# A minibinder for the calcitonin receptor

The target is the calcitonin receptor.

Target sequence: GPYIFKPRCLKFSFLQRMAPSLTSTVSYTDPTLEPVVTEHSPVRQKIIDSQFKCYERMNRDPPYRKKGLFCNRTWDGWLCWDDTPAGRVTAQNCPDYFPDFDPTERASKYCDETGNWFRHPESNRTWSNYTLCNSFTSEKLKVGPD

Starting binder: NELKEELKKILHKYEKEGDSSKKIFKKMIKELEKLKKKYPDEKEIIEEIIEDVKDLMLNVNVSGKTAIEMLEFVIMMN

Here is the predicted structure of the unmutated complex.
Amino acid sequence: GPYIFKPRCLKFSFLQRMAPSLTSTVSYTDPTLEPVVTEHSPVRQKIIDSQFKCYERMNRDPPYRKKGLFCNRTWDGWLCWDDTPAGRVTAQNCPDYFPDFDPTERASKYCDETGNWFRHPESNRTWSNYTLCNSFTSEKLKVGPD
Amino acid sequence: NELKEELKKILHKYEKEGDSSKKIFKKMIKELEKLKKKYPDEKEIIEEIIEDVKDLMLNVNVSGKTAIEMLEFVIMMN
Repeated sequence: GPYIFKPRCLKFSFLQRMAPSLTSTVSYTDPTLEPVVTEHSPVRQKIIDSQFKCYERMNRDPPYRKKGLFCNRTWDGWLCWDDTPAGRVTAQNCPDYFPDFDPTERASKYCDETGNWFRHPESNRTWSNYTLCNSFTSEKLKVGPD
Repeated sequence: NELKEELKKILHKYEKEGDSSKKIFKKMIKELEKLKKKYPDEKEIIEEIIEDVKDLMLNVNVSGKTAIEMLEFVIMMN
């Protein structure tokens, strides 16, 4: 099941805790439970929605059928990555969560020749490359106070 | 809880200082190391936040305002 794919950062557990609260503003009068968003962060909600869709897709999609080594589908905290053949870089548009990210640029993830997602040598954690997502804003937005 | 409220105050202070995203992340890591001693019962959560901020430093070069938003999300995930 999808629980086998939990990433190190426990995003799956986070989604379960962050399911819409049905109780925070309901007093006595509402016979139907409706989701009540106790958080007014559109960024946070976009990421939660994307994570939920990722786990649904990973659970629905069939096992990898091609020959050879591959990296398993995974959620990295911001984007969903499909099963990827070993030795390949897979890419998709940068997410639109943050104003400084350019969604026309590409995030990427490398599946190494052994069928393992690339680990950054400094952290020794699996790592996706988002460095291009902020390329058009770097010179304009690094200056001091707004 | 007390940890999260203290972290929010720290982020509010950083927002006013106007530093670069890299400097904000470095300062946050140093502060989180101190907070492990102050909140020993929450040491595991704080260590996870530190590792998430380190991952941000490996990927992100954004405005200080956007860095604050990213840190707010990292803190609220836990």

Every structure and effect on binding described here is a computed prediction, not a measurement.

## Around target Trp78 and beyond

Q: The binder's Leu56, in helix 3, rests against the target's Trp78. Would alanine in place of Leu56 make the binder better?

A: Probably not; it looks far worse, and no reliable binding pose emerges. Alanine is likely too short to cover the tryptophan ring.

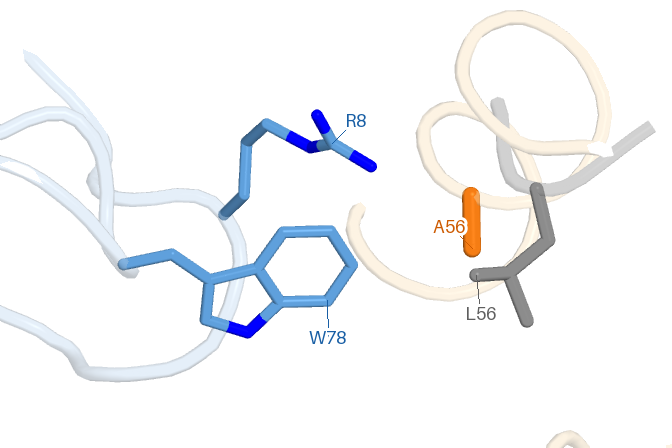
Alanine in place of Leu56 near target Arg8 and Trp78, with the old side chain gray, the new one orange and target residues blue. Each close-up shows one of several predicted models, with close polar atoms joined by dashes; the text follows the consensus of the predictions, so the two can differ.

Q: Binder Leu56 meets target Trp78, Leu58 meets target His120, Glu122 and Trp127, and Thr66 touches target Phe98 and hydrogen-bonds to Asp100. Are methionine in place of Leu56, tyrosine in place of Leu58 and serine in place of Thr66 likely to make the binder stickier?

A: No, likely far less sticky. The pose is uncertain, and no single change can be blamed.

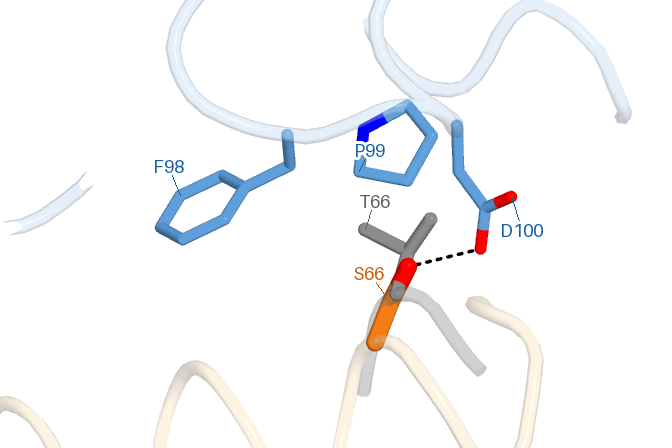
Serine in place of Thr66, with target Phe98, Pro99 and Asp100.

Q: The binder's Gly18 lies in a loop, without lasting target contact. Hypothetically, would lysine in place of Gly18 make binding worse or better?

A: Worse, by prediction. Lysine finds no partner either, though the binder shifts and its Glu51 gains a backbone hydrogen bond with target Arg125. The contacts do not explain the decline.

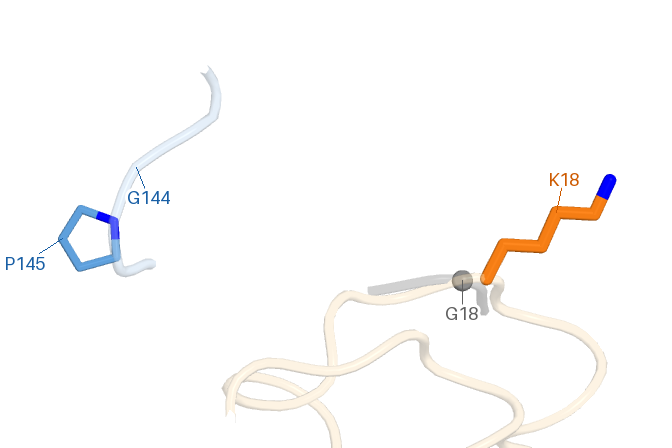
Lysine in place of Gly18, with target Gly144 and Pro145.

## Helices 3 and 4

Q: Binder Glu51, in helix 3, leans on target Arg125, while Glu69, in helix 4, grazes target Val43 and Pro99. Would alanine in place of Glu51 and methionine in place of Glu69 make the binder better?

A: Probably, yes, and both enter the parent sequence, the best design so far, on which the next round builds. In the shifted pose, Ala51 still meets Arg125 and Met69 settles against Val43 and Pro99. Methionine plausibly suits that nonpolar patch better than glutamate, but neither change is tested alone.

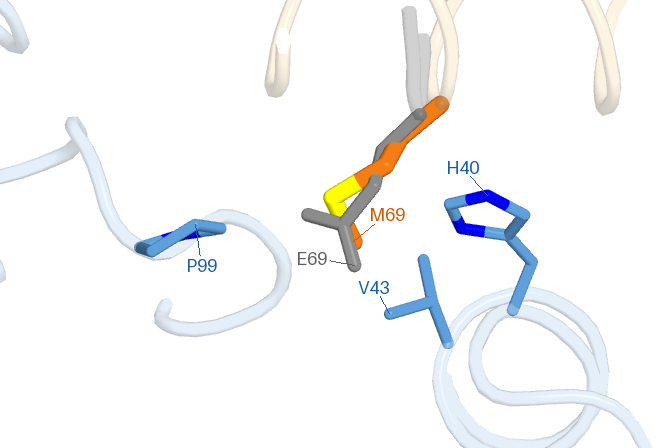
Methionine in place of Glu69, with target His40, Val43 and Pro99.

Q: Binder Leu56 touches target Trp78, Asn59 hydrogen-bonds to the backbone of target Ser128 and Tyr130, and Val62 rests on target Asp100 and Asn134. Are valine in place of Leu56, leucine in place of Asn59 and leucine in place of Val62 likely to make the binder stickier?

A: No, likely much less sticky. Val56 loses Trp78, Leu59 trades the hydrogen bonds for contact with target Thr131, and Leu62 only brushes its partners. Any of these losses could matter.

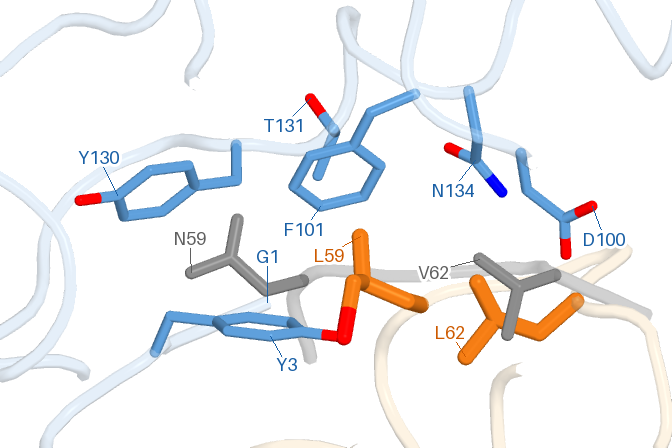
Leucine in place of both Asn59 and Val62, with target Asp100, Tyr130, Thr131 and Asn134.

Q: Binder Asp55 touches target Ile4 and forms a salt bridge with target Arg125. Hypothetically, would serine in place of Asp55 make binding worse or better?

A: Worse, as modelled. Serine hardly reaches Arg125, and the lost charge pairing is the likely cost.

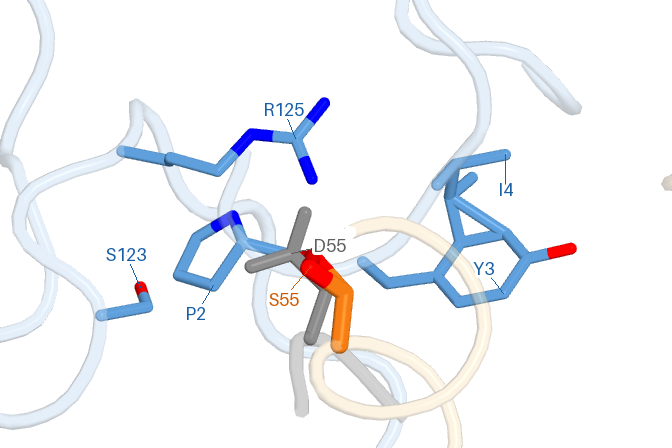
Serine in place of Asp55, with target Ile4, Ser123 and Arg125.

Q: Binder Met70, in helix 4, nestles against target Trp78, Phe98 and Phe101. Would phenylalanine in place of Met70 make the binder better?

A: Probably not; it looks worse. The ring keeps Trp78 and Phe98 but loses Phe101. Flexible methionine may fit this aromatic cluster better than a rigid ring.

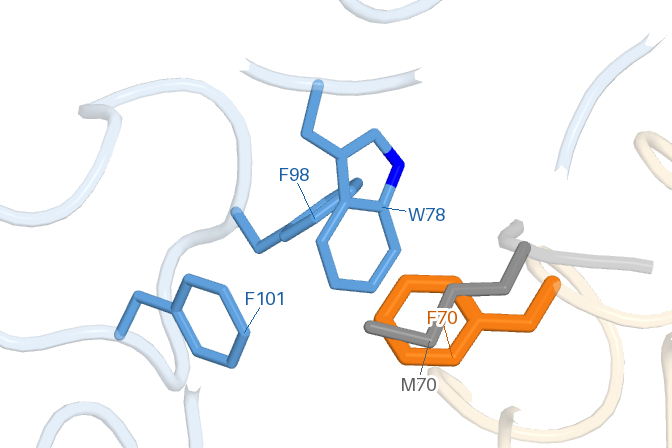
Phenylalanine in place of Met70, with target Trp78, Phe98 and Phe101.

## Facing target Arg125

Q: Binder Asp52, in helix 3, makes a salt bridge with target Arg125. Is arginine in place of Asp52 likely to make the binder stickier?

A: Yes, likely stickier, and Arg52 joins the parent sequence. The pose shifts, and two positive charges now sit close together. These would ordinarily repel, so the contacts leave the gain unexplained.

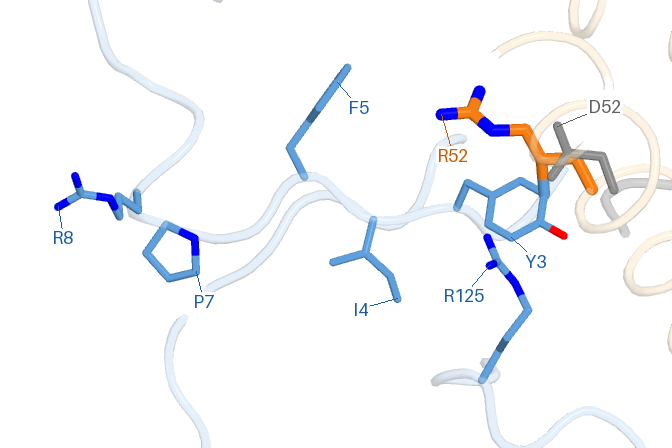
Arginine in place of Asp52, with target Tyr3, Ile4, Phe5 and Arg125.

Q: Binder Arg52 now sits near target Arg125. Hypothetically, would alanine in place of Arg52 make binding worse or better?

A: The prediction is worse. Alanine just skims target Pro2. Removing the like charge does not help, which suggests that arginine offers something beyond displacing aspartate.

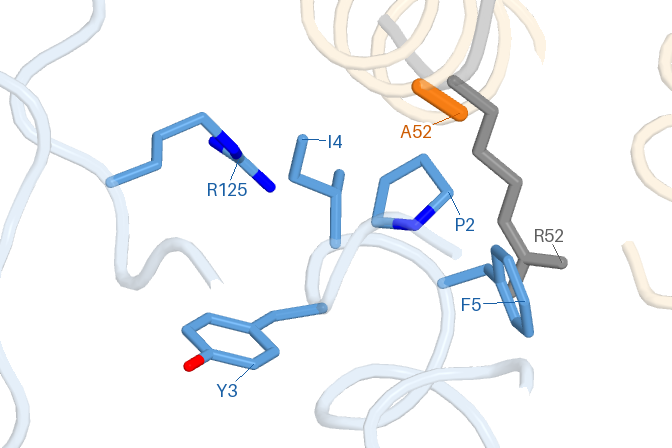
Alanine in place of Arg52, with target Pro2, Ile4 and Arg125.

## Facing target Arg44

Q: The binder's loop residue Ser20 has no stable target contact. In helix 4, Phe73 lies against target Arg44 and Ile47, and Met76 against Arg44. Would glycine in place of Ser20, aspartate in place of Phe73 and glutamate in place of Met76 make the binder better?

A: Probably, yes, and the parent sequence takes all three. Asp73 forms a salt bridge with Arg44 and retains Ile47, Glu76 rests on Arg44, and Gly20 grazes target Asp146. Binder Asn61 also gains a backbone hydrogen bond to target Ser138. Acidic groups beside arginine plausibly help, though the credit cannot be divided.

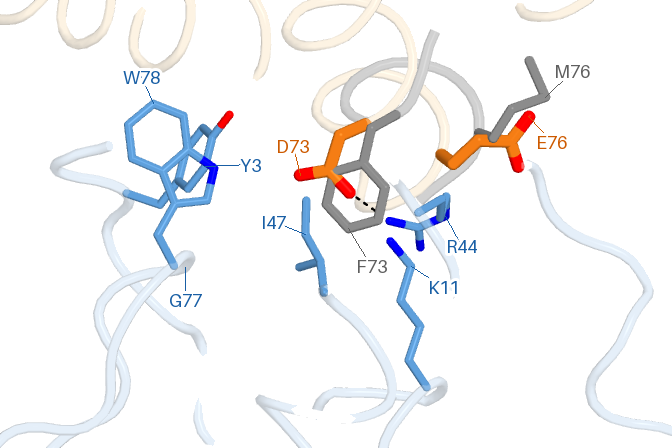
Aspartate in place of Phe73 and glutamate in place of Met76, with target Arg44 and Ile47.

## Along helix 3

Q: Binder Asn59 touches target Trp127 and Tyr130 and hydrogen-bonds to the backbone of Ser128 and Tyr130. Is phenylalanine in place of Asn59 likely to make the binder stickier?

A: No, likely far less sticky, with no dependable pose. Phenylalanine is bulky and cannot supply those hydrogen bonds, which may anchor the helix.

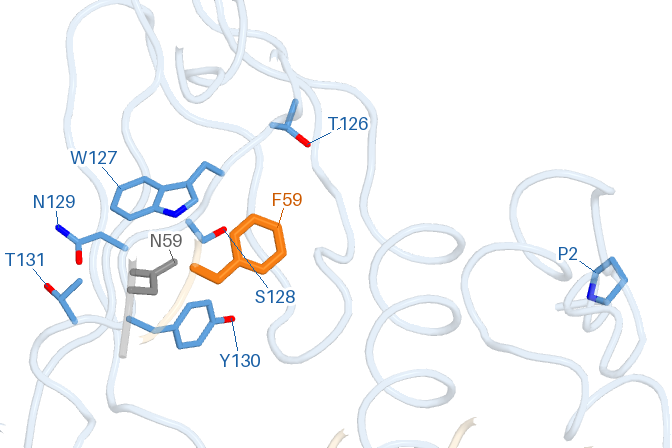
Phenylalanine in place of Asn59, with target Trp127, Ser128 and Tyr130.

Q: Binder Leu56 still rests on target Trp78. Hypothetically, would tryptophan in place of Leu56 make binding worse or better?

A: Worse, by prediction. Trp56 reaches Trp78, but the pose shifts, binder Val60 loses that ring, and binder Asn61 loses its bond to target Ser138. Since alanine also fares badly, the site seems to prefer leucine's size and shape.

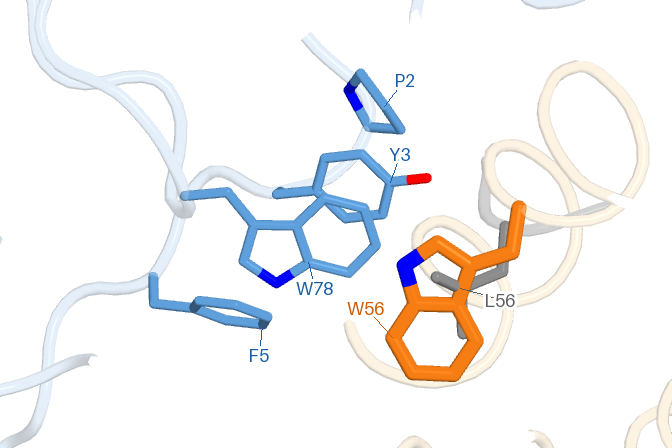
Tryptophan in place of Leu56, with target Tyr3, Phe5 and Trp78.

Q: Binder Asp55 pairs with target Arg125. Would tyrosine in place of Asp55 make the binder better?

A: Probably not; it looks far worse, and no trustworthy pose appears. Tyrosine removes the charge, as serine does, and its bulk may add to the damage.

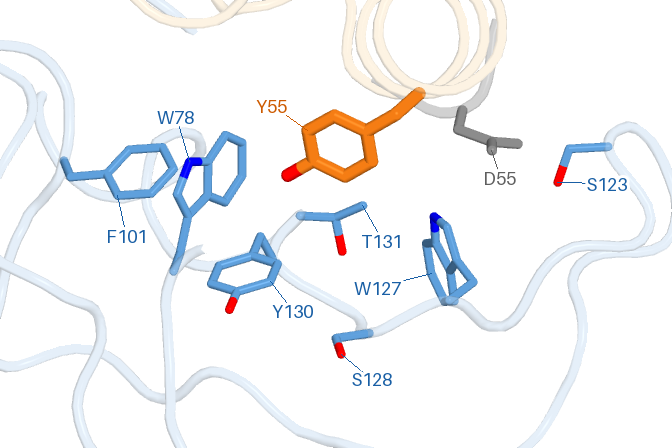
Tyrosine in place of Asp55, with target Ser123, Trp127 and Tyr130.

Q: Binder Ala51 touches target Arg125, Asn59 bonds to the target backbone, and Asp73 pairs with target Arg44. Are tryptophan in place of Ala51, tyrosine in place of Asn59 and tyrosine in place of Asp73 likely to make the binder stickier?

A: No, likely much less sticky. Trp51 meets target Arg125, Tyr59 meets target Trp127, and Tyr73 meets target Arg44, Ile47 and Trp78. However, the hydrogen bonds at binder position 59 and the salt bridges at 55 and 73 vanish. Together, the rings apparently cannot make up for these polar links.

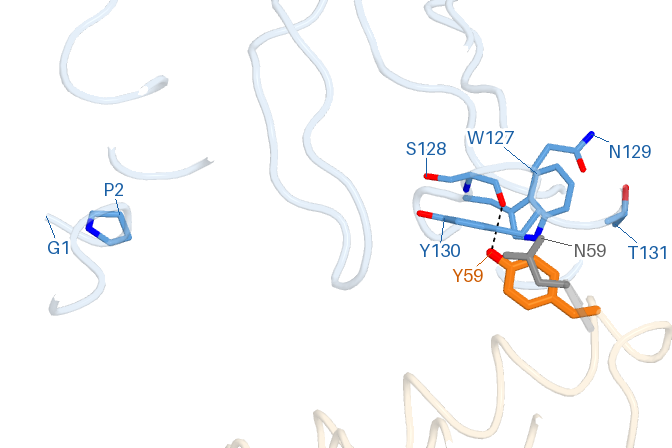
Tyrosine in place of Asn59, with target Trp127, Ser128 and Tyr130.

Q: Binder Ala51 lies mid-helix against target Arg125. Hypothetically, would proline in place of Ala51 make binding worse or better?

A: Far worse, as modelled. Proline still touches Arg125, but binder Glu48 loses its salt bridge to that residue and binder Asn61 its bond to target Ser138. Proline probably distorts the helix.

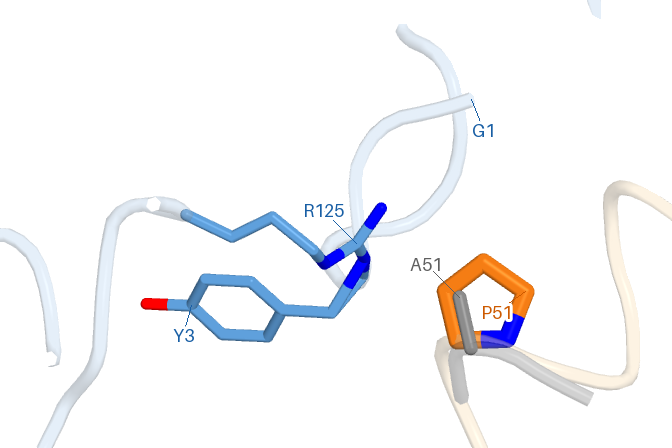
Proline in place of Ala51, with target Gly1, Tyr3 and Arg125.

Q: Binder Asp55 holds its salt bridge to target Arg125 from the same helix. Would proline in place of Asp55 make the binder better?

A: Probably not; it looks far worse. Pro55 merely brushes target Trp127. The lost charge and a strained helix may both contribute.

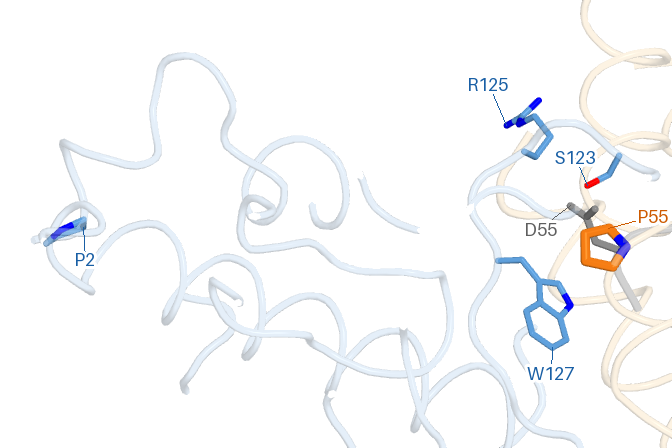
Proline in place of Asp55, with target Arg125 and Trp127.

Q: Binder Ala51 touches target Arg125, while Ser21 in helix 2 and Val74 in helix 4 have no lasting target contact. Are glycine in place of Ser21, valine in place of Ala51 and alanine in place of Val74 likely to make the binder stickier?

A: No, likely far less sticky. None of the new residues holds a target contact, and binder Asn61 and Val62 lose target Ser138 and Asp100, respectively. Glycine and valine are weaker helix formers, but the cause is not isolated.

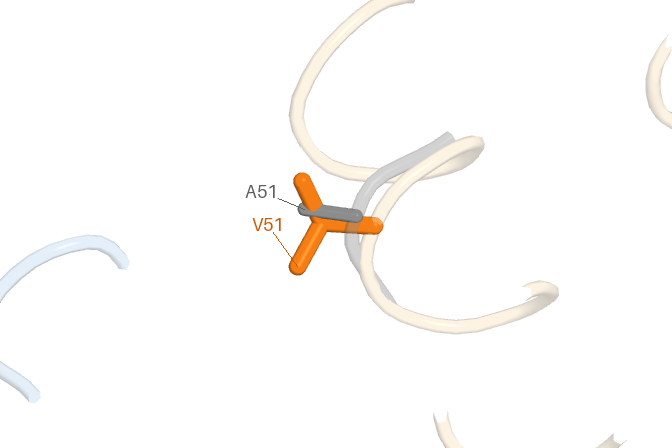
Valine in place of Ala51, with the old binder laid onto the new pose and no target residue near enough to draw.

Q: Binder Asp55 offers target Arg125 a negative charge. Hypothetically, would lysine in place of Asp55 make binding worse or better?

A: The prediction is far worse. Lysine only skims target Thr126 and Trp127, while binder Met69 loses target Phe98 and binder Asp73 loses target Ile47. Every replacement tried at position 55 removes the acid and fares worse, suggesting that this salt bridge matters.

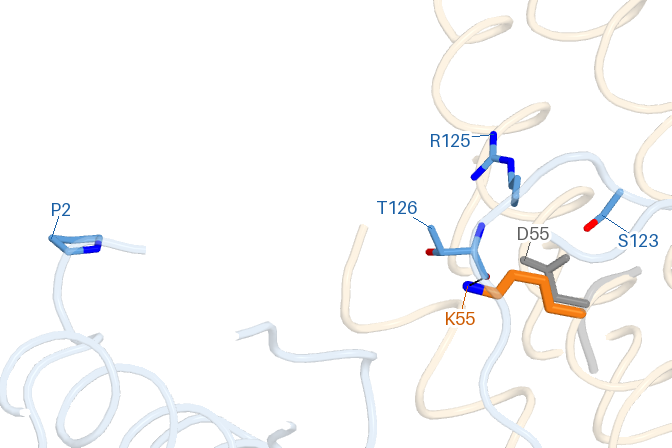
Lysine in place of Asp55, with target Ser123, Arg125 and Thr126.

## The whole interface

The best design comes from round 10 and carries Gly20, Ala51, Arg52, Met69, Asp73 and Glu76. It is predicted to bind far better than the starting binder, with a confidently modelled interface.

Final binder: NELKEELKKILHKYEKEGDGSKKIFKKMIKELEKLKKKYPDEKEIIEEIIARVKDLMLNVNVSGKTAIMMLEDVIEMN

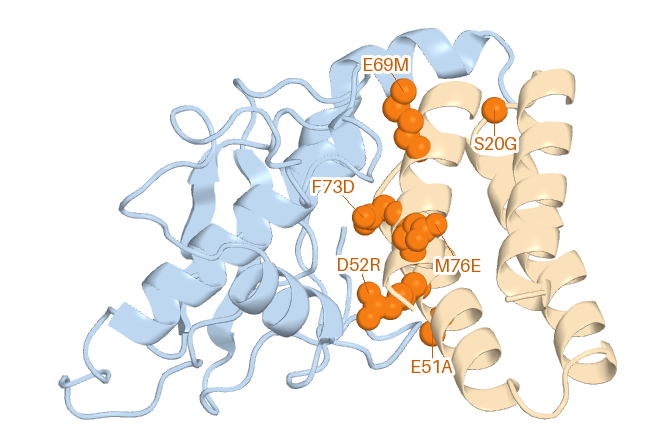
The final complex, with the target pale blue, the binder pale orange and side chains that differ from the start as orange spheres.

The predictions favor a binder with leucine at 56 against target Trp78, flexible methionine at 70 in the target's aromatic cluster, aspartate at 55 for target Arg125, and asparagine at 59 for the backbone of target Ser128 and Tyr130. Arginine is favored at 52, for unclear reasons.

Alanine at 51, methionine at 69 near target Pro99, and acids at 73 and 76 beside target Arg44 are supported only in combinations. Binder Ser63 and Thr66 hydrogen-bond to target Asp100 in the final model, though neither is tested alone.

The predictions argue against proline within helix 3, aromatic rings at 55, 56, 59 or 70, shrinking Leu56, and giving up the negative charge at 55.